Fitting a nanobody to a bromodomain surface

How do you cover exposed hydrophobic side chains while satisfying the acids, amides and backbone groups mixed in among them? That is the problem at this site on a bromodomain-containing protein, where loops and helices put both kinds of chemistry side by side.

Target sequence: MPSRLVVHLLPVLLTTLHLLQANGESPRKKLQRSHRIILMEMESHDDAWPFLEPVNPRLVLGYRKIVKNPMDFLTMREKLLRGGYCSCDEFAADAQLVFDNCQLFNEDTSAVGMAGHSMRKFFESRWLDG

Starting nanobody: EVQLLESGGGEVQPGGSLRLSCAASGFTFSTYWMSWYRQAPGKQREWVSTISTDGSTHYAESVKGRFTISRDNAKNTLYLQMSSLRAEDTAVYYCAKGKPEGYPYLGSSRDYDYWGQGTLVTVKP

Co-folded model of the target and the binder:
Amino acid sequence: MPSRLVVHLLPVLLTTLHLLQANGESPRKKLQRSHRIILMEMESHDDAWPFLEPVNPRLVLGYRKIVKNPMDFLTMREKLLRGGYCSCDEFAADAQLVFDNCQLFNEDTSAVGMAGHSMRKFFESRWLDG
Amino acid sequence: EVQLLESGGGEVQPGGSLRLSCAASGFTFSTYWMSWYRQAPGKQREWVSTISTDGSTHYAESVKGRFTISRDNAKNTLYLQMSSLRAEDTAVYYCAKGKPEGYPYLGSSRDYDYWGQGTLVTVKP
């Protein structure tokens, strides 16, 4: 159920982009501002600590064999700054990729596994509220 | 030889408090992340709290606001102050030696080199 919220938010986001165009600010600029705010909130979250930088595969043995598409909040920050998120779907996909990778690699009862569940819950709640 | 010796467990009424200690020896305590885990009967061992080498603290959602992890590097001792204890906190609590500074990824029980013997905390119904 929570994972389907991103799909259900598309009509609301498209309506919001239309209203922003009517107010003179470009939809891309307003979308980038929204993504910047949500990313900042994730980075500031108490449970974000495992996801703030790329996993170093030299320090985490076996990581690259299990996680095919690594993602983290710093990489998302860099991508956002160079204009790499053209739609809400692209941004949300990278956020969910962080949490999907965490769930794939880590035990649910571990520090990182629990942090990943907490961060996904935060992201999905915040994303729904817009 | 690395040793981790937990103490401070016991029986307590709901809403009560306990302070757990873990005396560490055989390694340079200050350069390692340290954690508390717990295991209730019939359940998987689960993470409770972690403290980094710079003193940053992290907590499982179930214990946030009730438990406080701390370390005294001069005494090579890890602490867990538990308050507002509940029946579901009943478990054997384990001290665990994490990875060195610069290794933030603690995703498995196998990421801990050494574990203590545990100390039992019983919160009466």

Numbering is sequential along each chain rather than by an antibody scheme. All the structures and outcomes here are computed, and none is measured.

At the start, the binder's CDR3 reaches target L59, V60 and the stretch around N106. Binder W33 and H58 meet target W49, while framework residues 44 to 47 lie around target T109. Each variant is compared with the parent sequence, meaning the best design so far.

1. H to Y at position 58 is far inferior by the score. In the parent sequence, this CDR2 histidine rests against target W49 and hydrogen bonds to it. The larger tyrosine may be unable to reproduce that geometry, but the variant cannot be placed reliably enough to tell. Histidine stays.

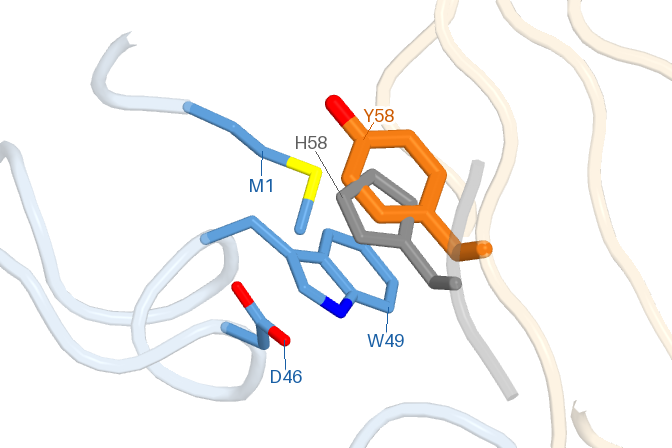
H to Y at position 58, with the old side chain gray, the new one orange, and target M1, D46 and W49 blue. These views use one predicted model apiece and draw its polar contacts as dashes; only those that persist from model to model count as bonds in the text.

2. Y to L at position 103 is predicted to weaken binding and is dropped. The CDR3 tyrosine touches target L59 and V60 and hydrogen bonds to the L59 backbone. Leucine makes no lasting contact, plausibly because it is shorter and has no hydroxyl.

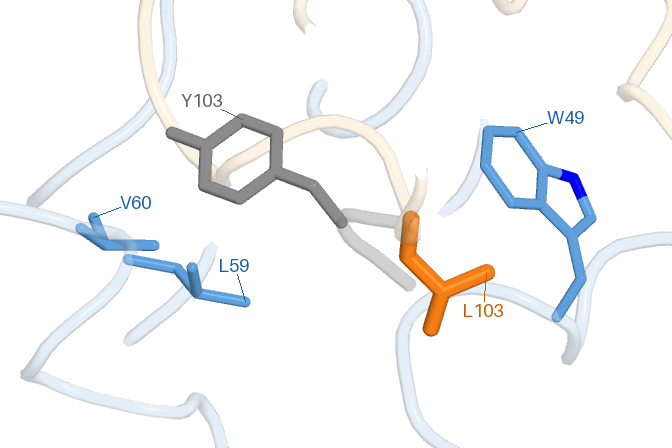
Y to L at position 103, with target W49, L59 and V60.

3. Y to K at position 105 makes binding much less likely, by the model. This CDR3 tyrosine occupies a mostly hydrophobic pocket formed by target V55, V60, Y63, F105, N106 and V112. Lysine only grazes target W49 and V112, suggesting that a flexible, charged chain suits the pocket poorly. Tyrosine stays.

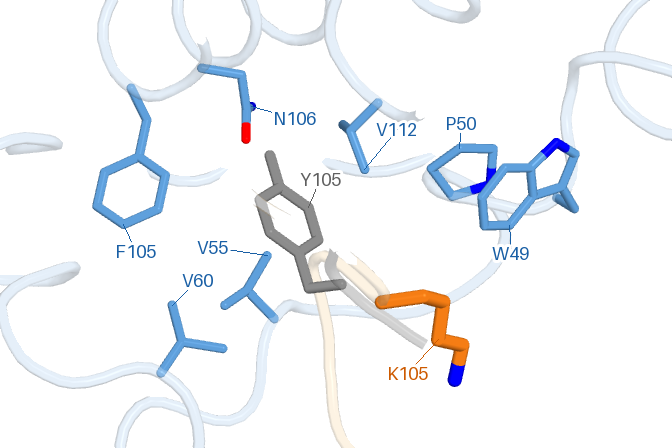
Y to K at position 105, with target residues including W49, V60, F105 and V112.

4. Y to R at position 105 is far inferior by the score and is discarded. The tyrosine's pocket contacts give way to an uncertain binding arrangement. Arginine has a flat end group, but burying its charge here is probably costly.

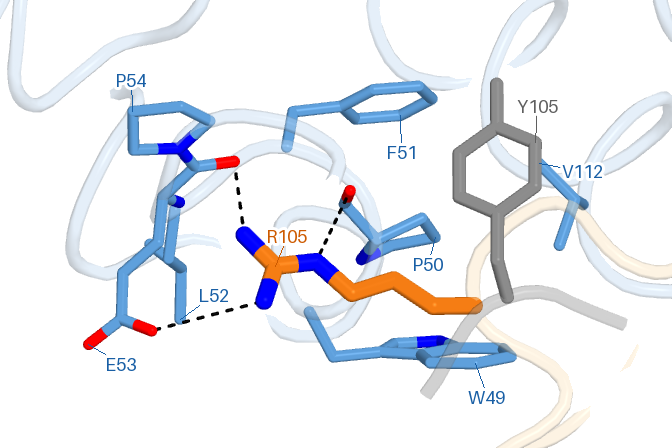
Y to R at position 105, with target W49 through P54 and V112.

5. Y to F at position 105 is predicted to weaken binding, so tyrosine remains. Phenylalanine loses the pocket contacts and lies against target W49 instead. Since only the hydroxyl is removed, that group may help seat the ring.

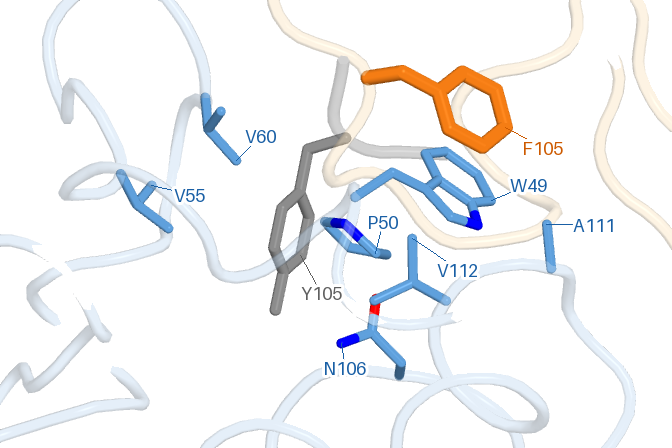
Y to F at position 105, with target residues including W49, V60 and N106.

6. L to D at position 106 is about level by the score and is not carried forward. The CDR3 leucine brushes target S110, A111 and V112, whereas aspartate settles against A111. Binder P104 also gains contact with target W49, without a net predicted benefit.

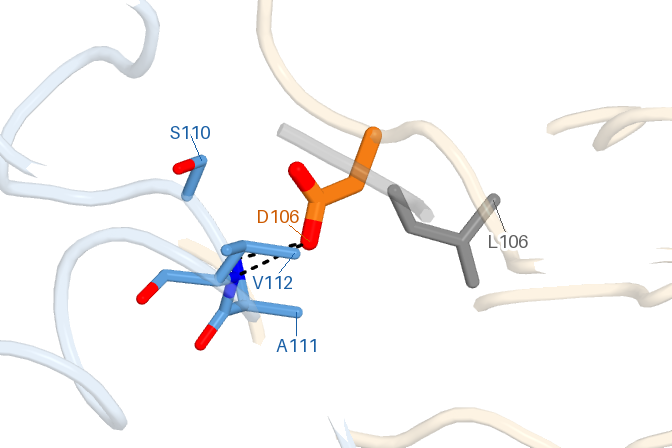
L to D at position 106, with target S110, A111 and V112.

7. With Y to I at position 105, the nanobody is less likely to bind, by the model. Of the pocket contacts, isoleucine keeps only target V60 and F105, and binder Y103 loses target V60. A branched aliphatic group seems an incomplete substitute for the ring. The parent sequence stands.

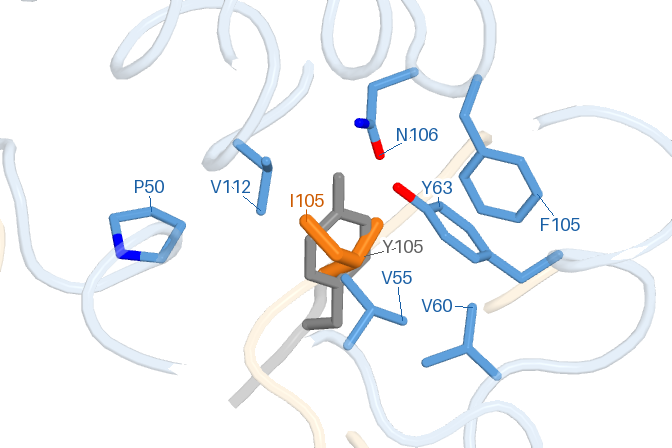
Y to I at position 105, with target residues including V60, Y63 and F105.

8. F to V at position 29 is superior by the score and joins the parent sequence. Neither residue at this CDR1 position makes sustained contact with the target, so the contacts do not explain the gain.

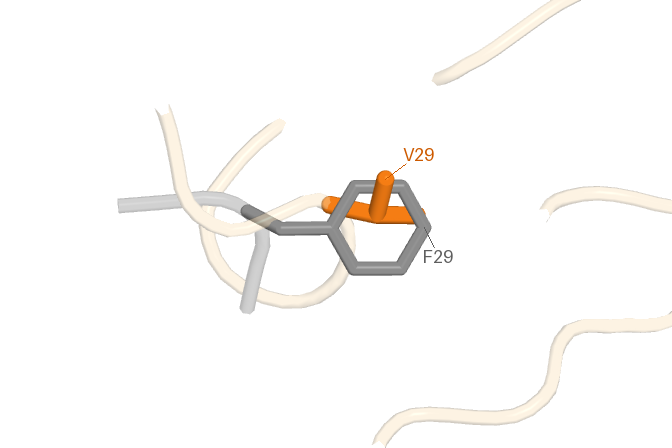
F to V at position 29, with no target residue close enough to draw.

9. P to W at position 100 is predicted to strengthen binding and is carried forward alongside V29. This CDR3 position has no persistent target contact before or after. Replacing proline could let the loop settle differently, though that is conjecture.

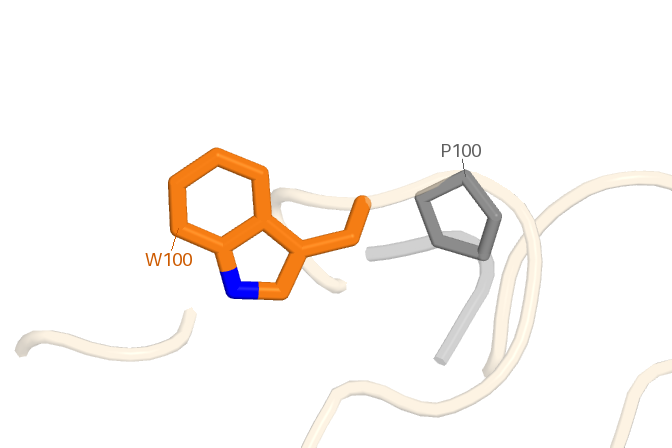
P to W at position 100, with the old binder laid onto the new pose and no target residue near enough to draw.

10. Y to E at position 105 is predicted to weaken binding sharply and is rejected. In the current parent sequence, tyrosine nestles among target V55, V60, F105, N106 and V112, and now hydrogen bonds to N106. The glutamate variant has no dependable placement. As with the positive side chains, losing the ring and introducing charge are likely causes.

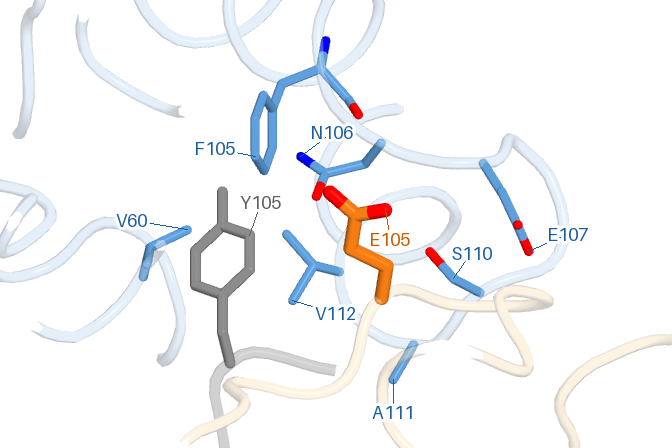
Y to E at position 105, laid onto the earlier design's pose, with target residues including F105, N106 and V112.

11. L to G at position 106 is far inferior by the score, and leucine stays. The leucine's backbone now hydrogen bonds to the backbones of target A111 and V112, while glycine merely skims V112. Binder Y105 gains target P50 but loses N106, and binder W33 loses target W49. Glycine's flexibility may unsettle the loop.

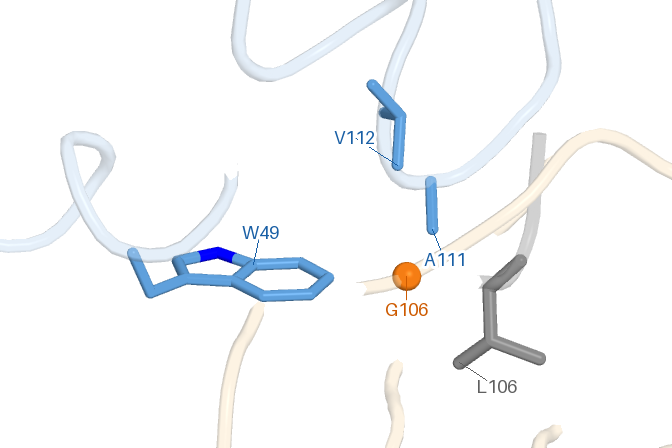
L to G at position 106, with target W49, A111 and V112.

12. G to Y at position 107 makes binding much less likely, by the model. The backbone of this CDR3 glycine hydrogen bonds to target S110 and the E107 backbone. Tyrosine keeps only the S110 bond and reaches target V60, F105, N106 and V112, while binder Y105 loses target F105 and N106. The two rings appear to compete for one pocket. Glycine stays.

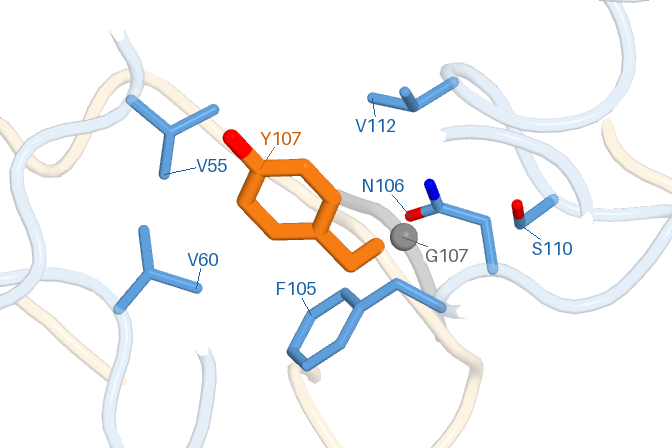
G to Y at position 107, with target residues including V60, F105, N106 and S110.

13. P to T at position 104 is superior by the score and enters the parent sequence. Neither residue holds a target contact, and neighbouring binder Y105 loses target V55. The contacts leave the gain unexplained, although a less constrained CDR3 backbone could contribute.

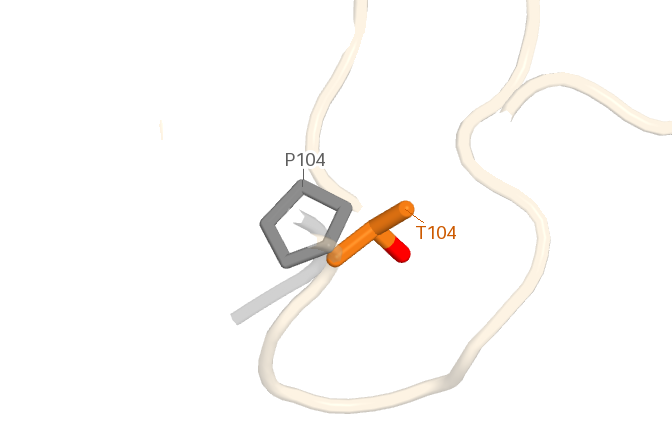
P to T at position 104, with no target residue close enough to draw.

14. G to L at position 107 is predicted to weaken binding greatly and is dropped. Like tyrosine here, leucine enters the pocket and gives up glycine's backbone bond to target E107. Binder Y105 regains target V55 but loses target F105 and N106, again suggesting displacement by a bulky neighbour.

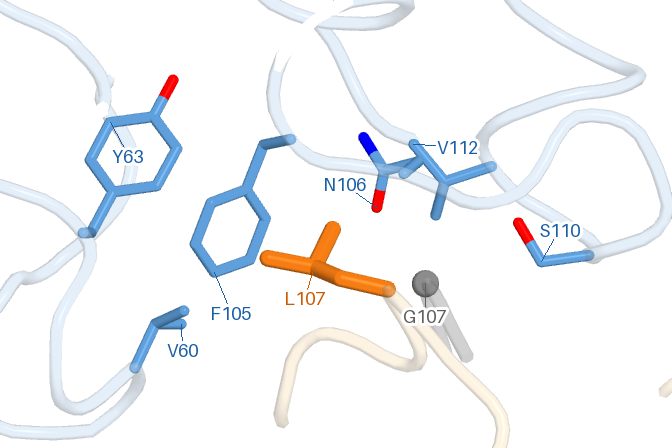
G to L at position 107, with target residues including V60, F105, N106 and V112.

15. L to I at position 106 is far inferior by the score, so leucine remains. Isoleucine preserves the backbone bonds to target A111 and V112 and the packing against A111, but binder S108 loses its hydrogen bond to target E107. Branching nearer the backbone may strain the loop, though the contacts hardly explain so large an effect.

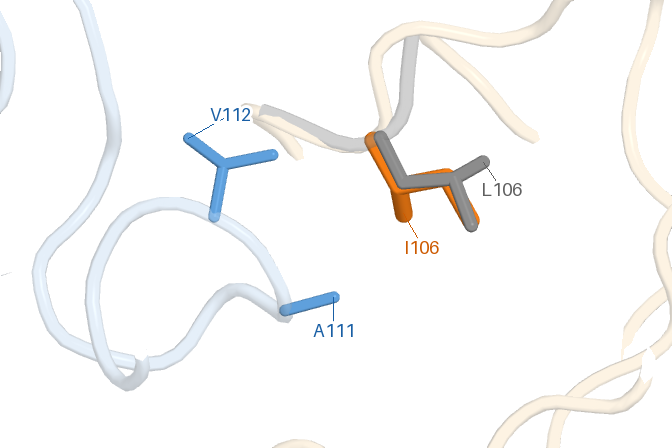
L to I at position 106, with target A111 and V112.

16. W to Y at position 33 leaves predicted binding essentially unchanged and is not adopted. The CDR1 tryptophan leans on target W49, whereas tyrosine finds no consistent partner. That contact therefore seems dispensable.

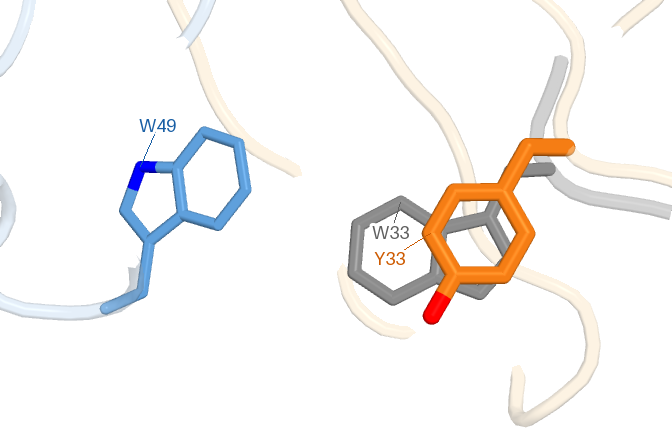
W to Y at position 33, with target W49.

The best design combines F to V at position 29, P to W at position 100 and P to T at position 104. It is far superior to the start by the score, and its interface is confidently predicted.

Final nanobody: EVQLLESGGGEVQPGGSLRLSCAASGFTVSTYWMSWYRQAPGKQREWVSTISTDGSTHYAESVKGRFTISRDNAKNTLYLQMSSLRAEDTAVYYCAKGKWEGYTYLGSSRDYDYWGQGTLVTVKP

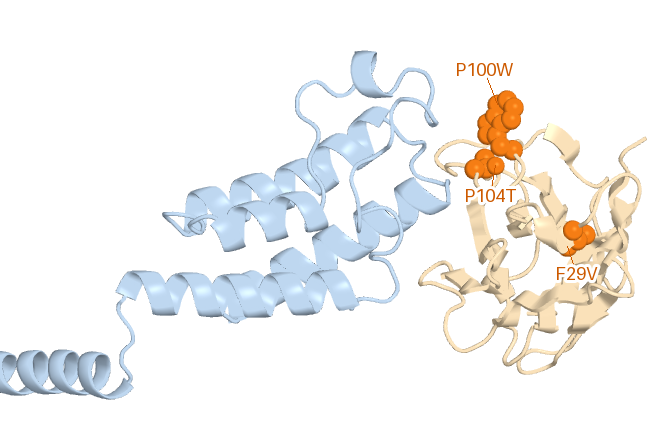
The final complex, with the target pale blue, the binder pale orange and the side chains that differ from the start as orange spheres.

So what does this target want? The predictions favor tyrosine at binder position 105, with its ring among target V60, F105 and V112 and a hydrogen bond to N106. Next to it, they favor leucine at 106 and glycine at 107, whose backbones pair with the target's. Aspartate at 106 is tolerated, but is tested only in the starting sequence. Histidine at 58 against target W49 and tyrosine at 103 against target L59 are each preferred to the one alternative tried, while position 33 accepts tryptophan or tyrosine.

The final model also places binder residues 44 to 47 around target T109, binder K64 in a salt bridge with target D47, and binder S108, S109 and R110 in polar contact with target E107. No mutation tests these positions directly.

The predictions argue against charge at binder position 105, and less strongly against phenylalanine or isoleucine there. They also disfavor bulk at 107 and glycine or isoleucine at 106. They favor keeping the contact residues intact and pairing them with V29, W100 and T104, binder residues that improve predicted binding without making lasting target contacts of their own.